# Substitutions in a minibinder against enamine/imine deaminase

The target is enamine/imine deaminase: MPKTGFYADGAPTPAGPYSHGVVANGFLYTAGFGPQDATNDHAVPESVGDQTRQVLRNIQKVLAVHGLTLDDVVKSTVHLQDLADFAEFNEAYEEFFTAPYPVRTTVGSNLANILVEIDVVAALPQA

The starting design was a 65-residue minibinder: SRYRFRGMSEEEAERVAIRALENYLELGGSERFFQRIVDVFEKVFGMSRDEAERFLREVLRRYFQ

Predicted structure:
Amino acid sequence: MPKTGFYADGAPTPAGPYSHGVVANGFLYTAGFGPQDATNDHAVPESVGDQTRQVLRNIQKVLAVHGLTLDDVVKSTVHLQDLADFAEFNEAYEEFFTAPYPVRTTVGSNLANILVEIDVVAALPQA
Amino acid sequence: SRYRFRGMSEEEAERVAIRALENYLELGGSERFFQRIVDVFEKVFGMSRDEAERFLREVLRRYFQ
Repeated sequence: MPKTGFYADGAPTPAGPYSHGVVANGFLYTAGFGPQDATNDHAVPESVGDQTRQVLRNIQKVLAVHGLTLDDVVKSTVHLQDLADFAEFNEAYEEFFTAPYPVRTTVGSNLANILVEIDVVAALPQA
Repeated sequence: SRYRFRGMSEEEAERVAIRALENYLELGGSERFFQRIVDVFEKVFGMSRDEAERFLREVLRRYFQ
């Protein structure tokens, strides 16, 4: 099989035809995750900082299915509703990563009633 | 430490563990994969390594025997 899709318990329910994660060619790709908390009726925190923390906690649950942590992430793609929020986003994001950091793109995007959405690519251990 | 789930409820930790261990078994149950899951619970969910290993072995026993 060229790819293997999977779902994580405790991550937000997909709103369409996508997997939480896909493994292919030694990498794990996640969906874009918003800050919904599946353990609390998909509640969304108020601030962009707290939304960022919840997004990254959602991603951690997806990575855990394959025994990975954020230290295994090689690339993150960040969508902000408003680029004026970059500093608060970046401060929260920094709490979850240590060097060497993933490569990162941060862009402004129209998001549906959320302030931040992130997807990541992680590397699986090689033989 | 960089953990955000130090006060994680037993029910939430158990749910994450069940899903990871289900996948671990589907993929052949290697000790190396098990130790990666232990590492997740130590580093991300705020358990000591001994606690994480005991917890994960108990989840295996309870839900997968």

All structures and binding effects described here were predicted by computation, and none is an experimental finding.

## Design 1

The starting binder was the first reference, the running best from which each design was made. Its arginine 15 and arginine 36 were changed to alanine, and asparagine 23 to arginine. On the target, Arg15 had grazed Asp9, Asn23 had hydrogen-bonded to His66 and the Val65 backbone, and Arg36 had bonded to the His66 backbone while lying against Gly67 and Pro125.

Computed binding went down sharply, and no reliable pose emerged. Disturbing the hydrogen bonds to this target backbone may have been responsible.

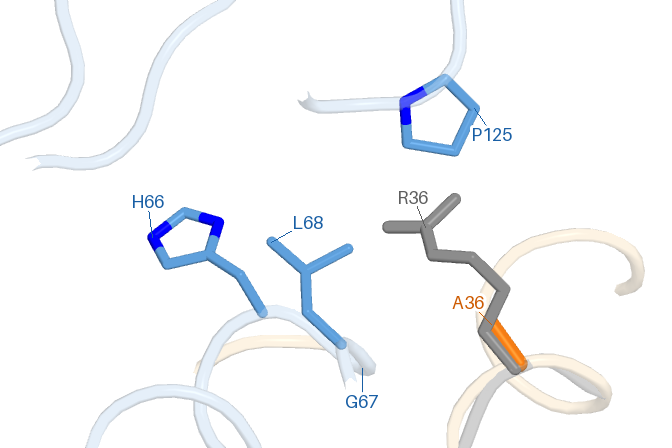
Arginine 36 to alanine, overlaid on the reference pose, with the old side chain gray, the new one orange and target His66, Gly67 and Pro125 blue. Dashes in these pictures mark polar contacts in a single prediction; the discussion ignores those that don't recur across predictions.

## Design 2

Asparagine 23 became isoleucine and valine 40 became glutamine. Besides its hydrogen bonds, Asn23 had packed against target Val65, while Val40, in the binder's second helix, had rested on target Gly67 and Thr69.

The pair was predicted to be very damaging and left the binder without a dependable placement. Isoleucine has no side-chain hydrogen bonds to offer, and glutamine may have been too long and polar for the valine's spot.

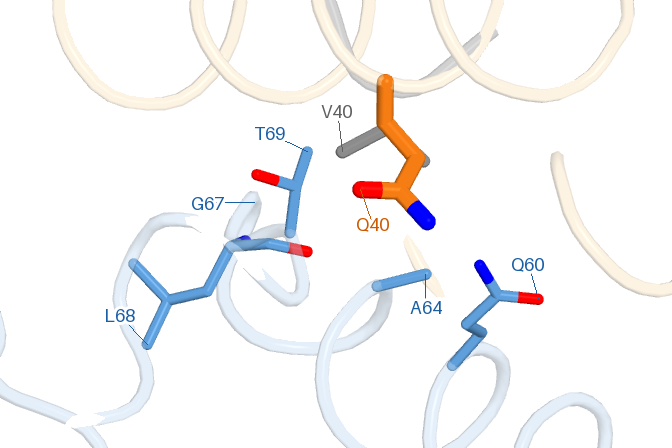
Valine 40 to glutamine, overlaid on the reference pose near target Ala64, Gly67 and Thr69.

## Design 3

This design changed arginine 4 to phenylalanine, glutamate 12 to glutamine and asparagine 23 to arginine. The binder's Arg4 had only brushed target Arg57, Glu95 and Phe96. Glu12 had touched target Thr39 and formed a salt bridge with Lys61, and Asn23 had engaged target Val65 and His66.

It was predicted to bind far more weakly, with no settled pose. Neutral glutamine cannot make a salt bridge, and arginine probably overreached the short asparagine's partners.

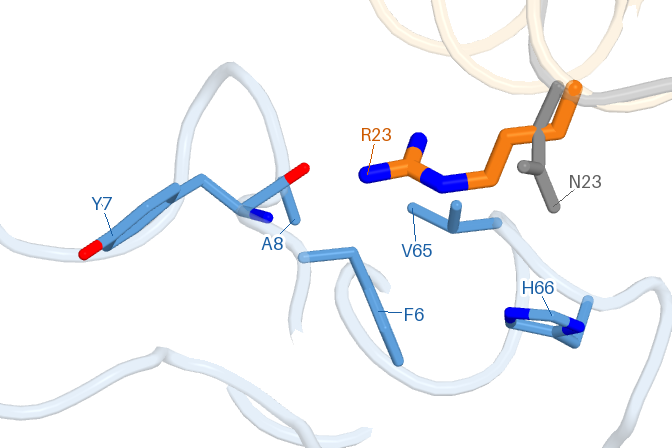
Asparagine 23 to arginine, overlaid on the reference pose beside target Val65 and His66.

## Design 4

Arginine 19 was changed to phenylalanine and valine 40 to aspartate. From the first helix, Arg19 had hydrogen-bonded to the target's Tyr7 backbone and packed against Asp9 and Val65; Val40 had covered target Gly67 and Thr69.

Computed binding fell steeply, and the complex could not be modelled with confidence. Phenylalanine could not replace the hydrogen bond, and aspartate would pay to shed water at a packing site, so either may have been at fault.

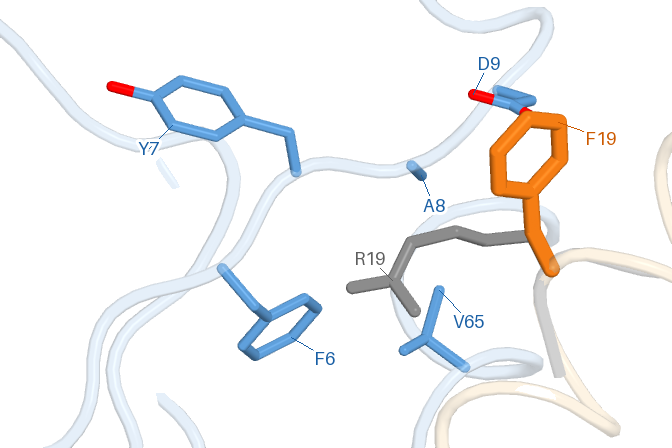
Arginine 19 to phenylalanine, overlaid on the reference pose near target Tyr7, Asp9 and Val65.

## Design 5

Arginine 4 and glutamate 12 both went to lysine, and phenylalanine 5 to tyrosine. In the binder's opening loop, Arg4 had made only glancing contacts and Phe5 had leaned on target Arg57. Glu12 had paired with target Lys61.

These substitutions were predicted to be highly damaging, and no trustworthy pose remained. The loop changes were conservative, which makes the charge reversal opposite target Lys61 the natural suspect, though it was not tested alone.

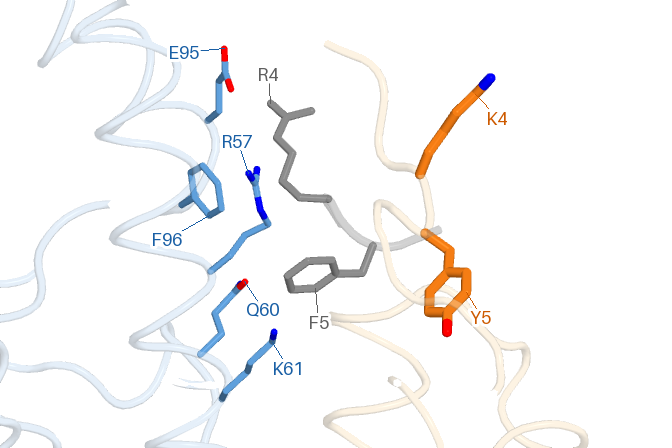
Arginine 4 to lysine and phenylalanine 5 to tyrosine, overlaid on the reference pose near target Arg57, Glu95 and Phe96.

## Design 6

Methionine 8 and valine 16 became isoleucine, and phenylalanine 33 became tyrosine. Met8 had made no consistent contact, Val16 had just reached target Lys61 and Ala64, and Phe33 had packed against target His66.

Computed binding went up, and this design became the reference. The pose shifted, with Ile8 against target Lys61, Ile16 against Asp9, Lys61 and Ala64, and Tyr33 hydrogen-bonded to the His66 backbone. The binder's Gly7 backbone now bonded to target Lys61, Glu12 touched target Gly10, and Arg15 formed a salt bridge with target Asp9. Meanwhile Glu12 lost its salt bridge and Arg19 its packing. Fuller nonpolar packing and the tyrosine hydroxyl plausibly outweighed those losses, but their shares could not be separated.

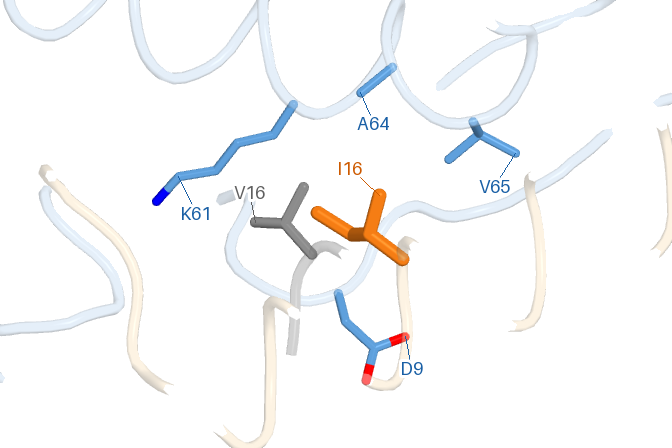
Valine 16 to isoleucine among target Asp9, Lys61, Ala64 and Val65.

## Design 7

Isoleucine 8 and arginine 32 were changed to threonine, and arginine 19 to phenylalanine. Ile8 had lain against target Lys61 and Arg19 had bonded to the target's Tyr7 backbone, whereas Arg32 had no regular partner.

The design was predicted to bind much more weakly and had no credible pose. As in design 4, phenylalanine removed a hydrogen-bond donor, and threonine offered less nonpolar surface to the lysine's hydrocarbon stem.

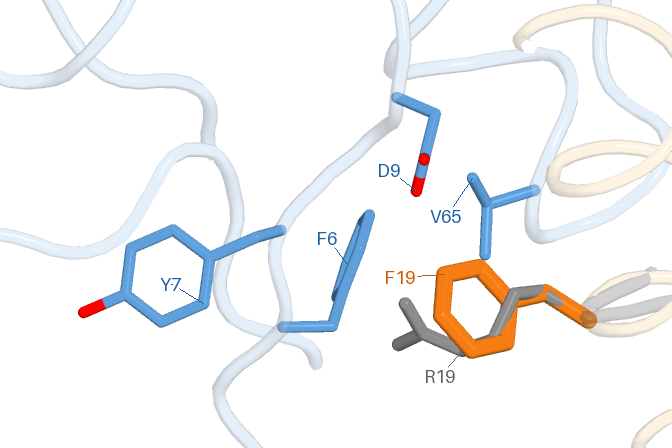
Arginine 19 to phenylalanine, overlaid on the reference pose beside target Tyr7, Asp9 and Val65.

## Design 8

The substitutions were glutamate 12 to aspartate, isoleucine 16 to glutamine and arginine 32 to asparagine. Glu12 had packed against target Asp9 and Gly10, and Ile16 against target Asp9, Lys61 and Ala64. Arg32 had no lasting contact.

Computed binding dropped a long way, and the binder adopted a different pose. Asp12 sat close to the like-charged target Asp9, Gln16 lay on target Ala64 and Val65, and Asn32 still had no steady partner. Repulsion and the loss of packing on target Lys61 may both have contributed.

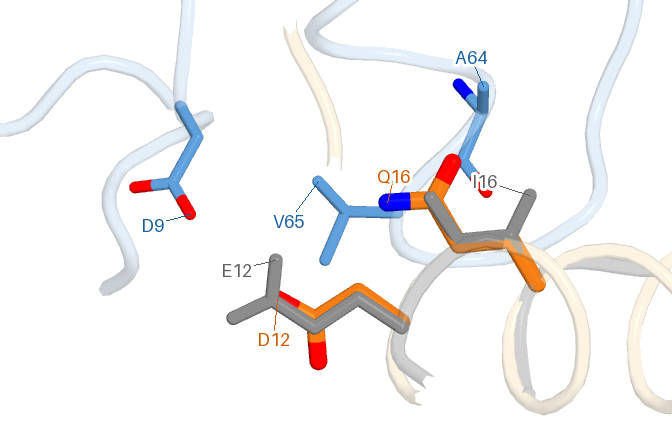
Isoleucine 16 to glutamine and glutamate 12 to aspartate near target Asp9, Ala64 and Val65, with the old binder laid onto the new pose.

## Design 9

Isoleucine 8 went to serine, isoleucine 37 to arginine and valine 44 to alanine. On the target, Ile8 had packed against Lys61, Ile37 had skimmed Gly67, and Val44 had rested on Gln60.

The combination was predicted to be severely damaging, with an uncertain pose. Serine and alanine probably left gaps along the target helix, and arginine may have unsettled the binder's own packing.

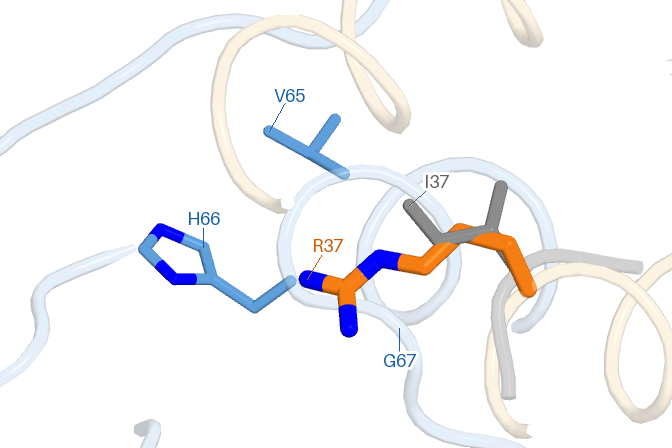
Isoleucine 37 to arginine near target Val65, His66 and Gly67.

## Design 10

Arginine 15 and arginine 19 both became glutamine, and glutamate 26 became arginine. Arg15 had packed and formed a salt bridge with target Asp9, Arg19 had bonded to the target's Tyr7 backbone, and Glu26 had no steady contact.

This binder was predicted to bind more tightly and took over as the reference. Gln15 still packed against target Asp9, although Ile16 no longer did. Gln19 kept the Tyr7 hydrogen bond and added packing on target Val65, while Arg26 found no stable partner. The salt bridge was evidently dispensable, and the shorter donor at 19 may have fitted better, though no substitution was isolated.

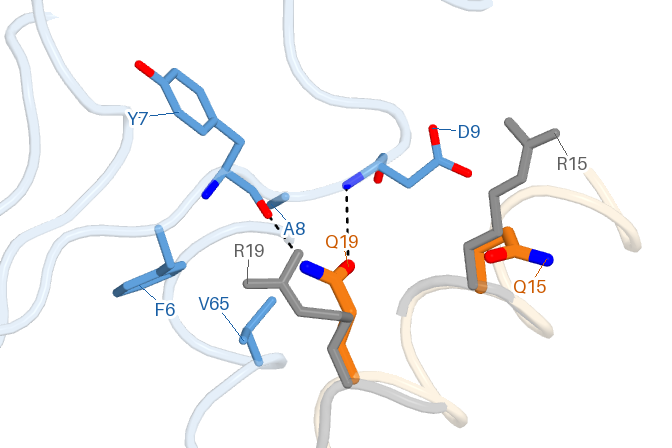
Arginine 19 and arginine 15 to glutamine beside target Tyr7, Asp9 and Val65.

## Design 11

Isoleucine 16 and arginine 36 were each changed to valine. Ile16 had covered target Lys61 and Ala64. In this reference, Arg36 had hydrogen-bonded to the target's Gly67 backbone, formed a salt bridge with Asp72 and packed against Pro125.

Computed binding went down heavily, and no convincing pose was found. Valine could make neither of the arginine's polar interactions, and at 16 it restored the smaller starting residue, which had scarcely reached the target.

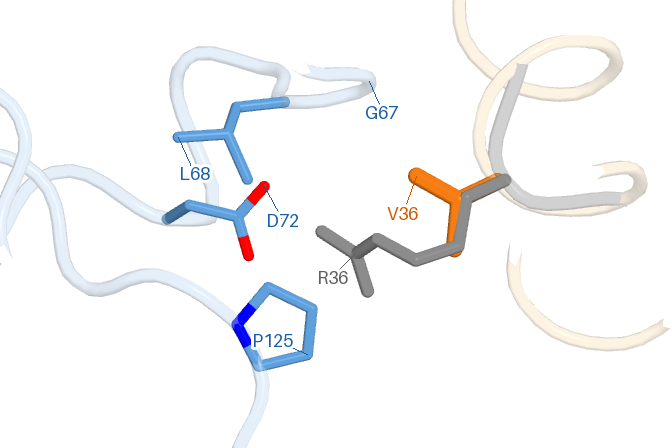
Arginine 36 to valine, overlaid on the reference pose near target Gly67, Asp72 and Pro125.

## Design 12

Here isoleucine 8 became methionine, isoleucine 16 lysine and glutamine 19 arginine. Both isoleucines had packed against target Lys61, Ile16 also against Ala64, and Gln19 had engaged target Tyr7 and Val65.

Much weaker binding was predicted, without a well-defined pose. Positions 8 and 19 had merely returned to their starting residues, so suspicion fell on the binder's Lys16, a positive charge on a nonpolar site beside target Lys61.

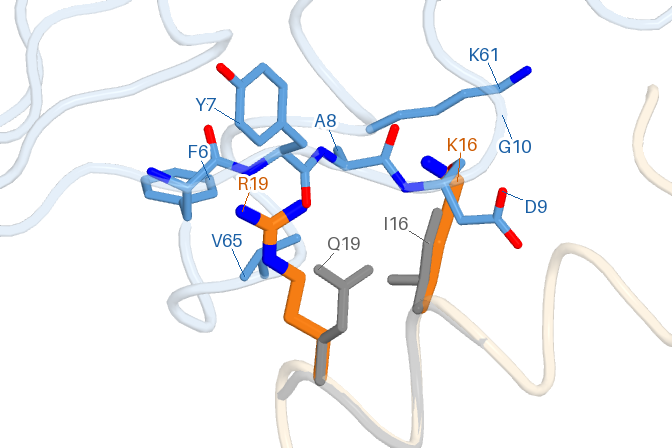
Glutamine 19 to arginine and isoleucine 16 to lysine, overlaid on the reference pose near target Tyr7, Lys61 and Val65.

## Design 13

Isoleucine 16 and phenylalanine 45 both went to tyrosine. From different binder helices, each had packed against target Lys61 and Ala64.

The change was predicted to be strongly damaging, and the binder could not be placed reliably. A ring at 16 and an extra hydroxyl at 45 probably crowded their shared patch.

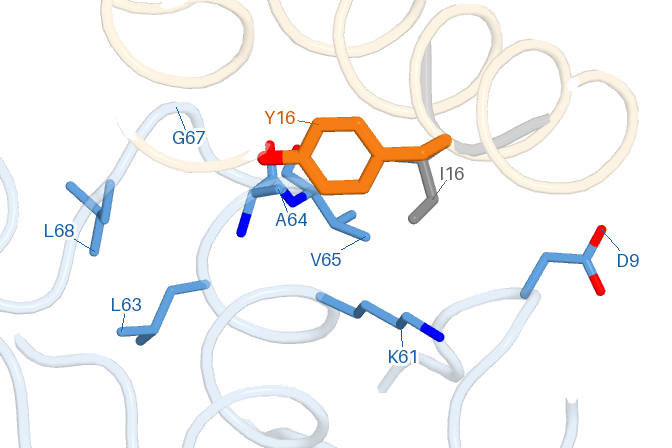
Isoleucine 16 to tyrosine, overlaid on the reference pose near target Lys61, Ala64 and Val65.

## Design 14

Isoleucine 8 was changed to valine, asparagine 23 to glutamine and valine 44 to isoleucine. On the target, Ile8 had touched Lys61, Asn23 had bonded to the Val65 backbone, and Val44 had touched Gln60.

Although each change amounted to a single carbon, computed binding went down greatly. Val8 and Ile44 kept the same partners, but Gln23 lost the hydrogen bond and lay against target His66. The binder's Val40 gained target Thr69, while Phe45 came away from target Lys61 and Ala64. Longer side chains at 23 or 44 may have prevented the helices from seating closely.

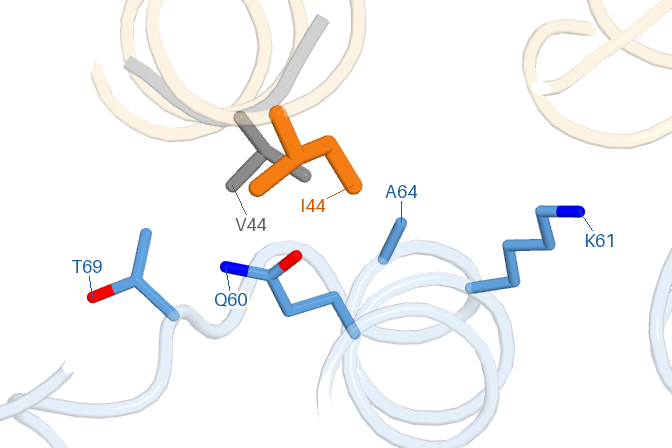
Valine 44 to isoleucine near target Gln60, Lys61, Ala64 and Thr69.

## Design 15

Glycine 7 became methionine, glutamate 11 phenylalanine and glutamate 12 lysine. The Gly7 backbone had hydrogen-bonded to target Lys61, Glu11 had grazed target Asp9, and Glu12 had packed against target Gly10.

The design was predicted to bind far more weakly. Neither Met7 nor Phe11 held a steady contact, Lys12 only brushed target Asp9, Ala38 and Thr39, and the binder's Ile8 lost target Lys61. The loop may have needed glycine's flexibility, and the added positive charge may also have disfavored its approach to the lysine.

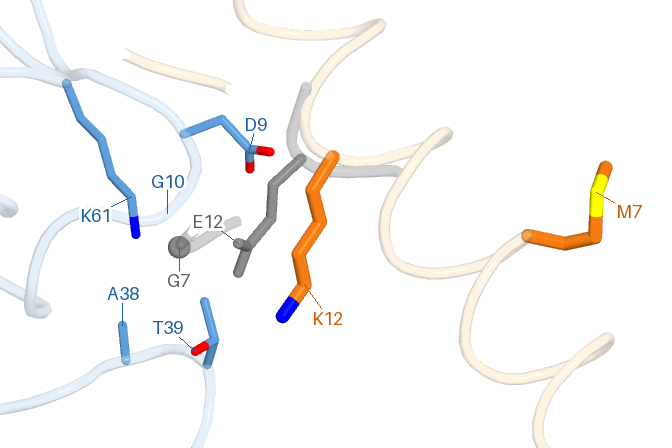
Glutamate 12 to lysine and glycine 7 to methionine near target Asp9, Thr39 and Lys61.

## Design 16

Isoleucine 16 and arginine 36 were both changed to tryptophan. Ile16 had sat on target Lys61 and Ala64, and Arg36 had reached target Gly67, Asp72 and Pro125.

Computed binding suffered badly, and no clear pose survived. Tryptophan was probably too bulky at 16, and at 36 it had no charge with which to meet target Asp72.

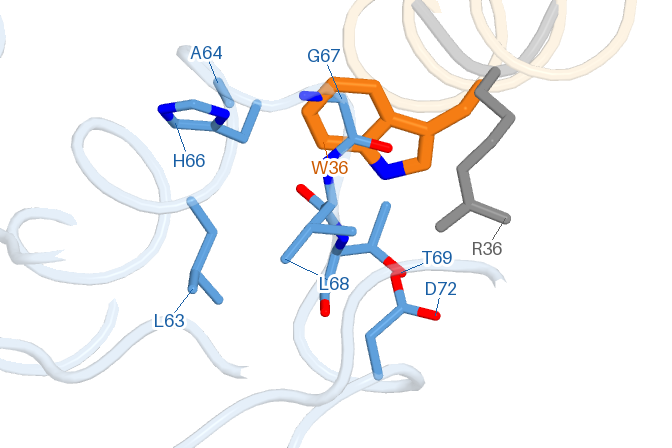
Arginine 36 to tryptophan, overlaid on the reference pose near target His66, Gly67 and Asp72.

## Design 17

Isoleucine 8 went to leucine, glutamine 15 to histidine and arginine 36 to lysine. On the target, Ile8 had packed against Lys61, Gln15 against Asp9 and Arg36 against Pro125, the arginine also bonding to Gly67 and Asp72.

The set was predicted to be tolerated, with little change in binding, and the reference stayed. Leu8 kept its packing, and His15 added a hydrogen bond to target Asp9. Lys36 retained only target Pro125, so a gain at 15 may have offset a loss at 36.

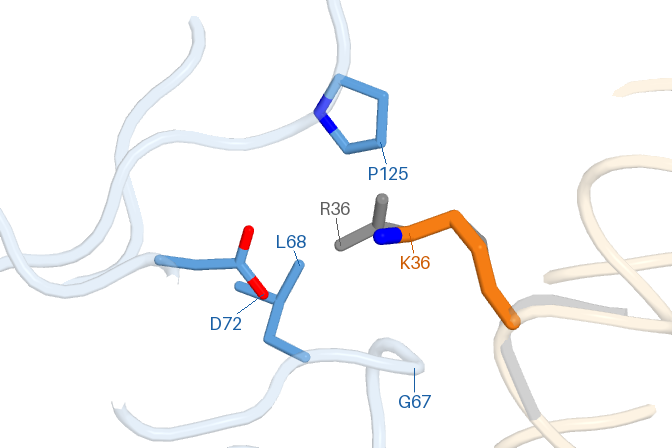
Arginine 36 to lysine beside target Gly67, Asp72 and Pro125.

## Design 18

The substitutions were isoleucine 16 to valine, asparagine 23 to threonine and isoleucine 37 to serine. Ile16 had packed against target Lys61 and Ala64, Asn23 had bonded to the target's Val65 backbone, and Ile37 had lightly touched target Gly67.

A large fall in binding was predicted, with no secure pose. Each side chain became shorter or smaller, probably loosening the packing and leaving the Val65 backbone out of reach.

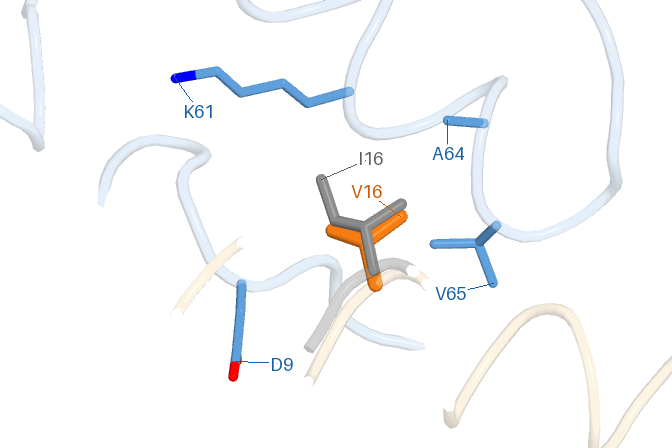
Isoleucine 16 to valine near target Lys61, Ala64 and Val65.

## Design 19

Glutamine 15 was changed to histidine and methionine 47 to leucine. Gln15 had packed against target Asp9, while Met47, in a binder loop, had no persistent contact.

Computed binding went up, and both substitutions were kept. As in design 17, His15 packed against target Asp9 and hydrogen-bonded to it, this time with the binder's Ile8 and Arg36 intact. That bond was the likeliest benefit, although Leu47, still without a steady contact, could have helped indirectly.

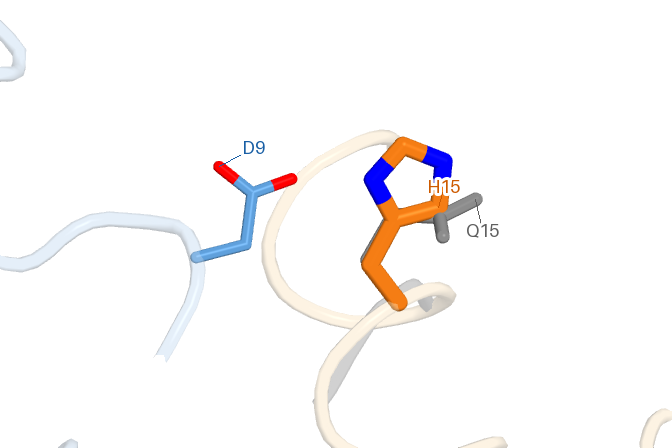
Glutamine 15 to histidine beside target Asp9.

## What this target wants from a binder

Design 19 was the best overall, with a confidently modelled interface and far tighter predicted binding than the start. It carried Ile8, Ile16 and Tyr33 from design 6, Gln19 and Arg26 from design 10, and its own His15 and Leu47.

Its sequence was: SRYRFRGISEEEAEHIAIQALENYLRLGGSERYFQRIVDVFEKVFGLSRDEAERFLREVLRRYFQ

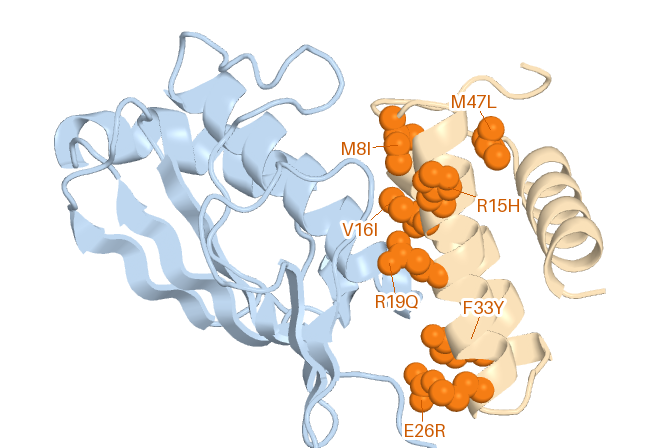
The final complex, with the target pale blue, the binder pale orange and side chains that differ from the start as orange spheres.

The predictions favored closely fitted nonpolar side chains over the target helix from Gln60 to Val65. The binder's Ile16 and Phe45 shared target Lys61 and Ala64, supported by Ile8, Ala20, Val40 and Val44, while the Gly7 backbone bonded to target Lys61. Every design that replaced Ile16, whether with a smaller, polar or aromatic residue, fared much worse.

Around that patch, they favored hydrogen-bond donors of the right length. The binder's Gln19, Asn23, Tyr33 and Arg36 met the target backbone at Tyr7, Val65, His66 and Gly67 respectively. Arg36 also paired with target Asp72, and His15 bonded to target Asp9. The binder's Glu12 remained close to that same aspartate, a like-charge contact that the design accommodated.

The predictions argued against replacing the binder's Gly7 or Asn23, and against lysine at 12, phenylalanine at 19, polar residues at 40 and uncharged ones at 36. Since substitutions always came in groups, these preferences remain inferences from the combinations tried.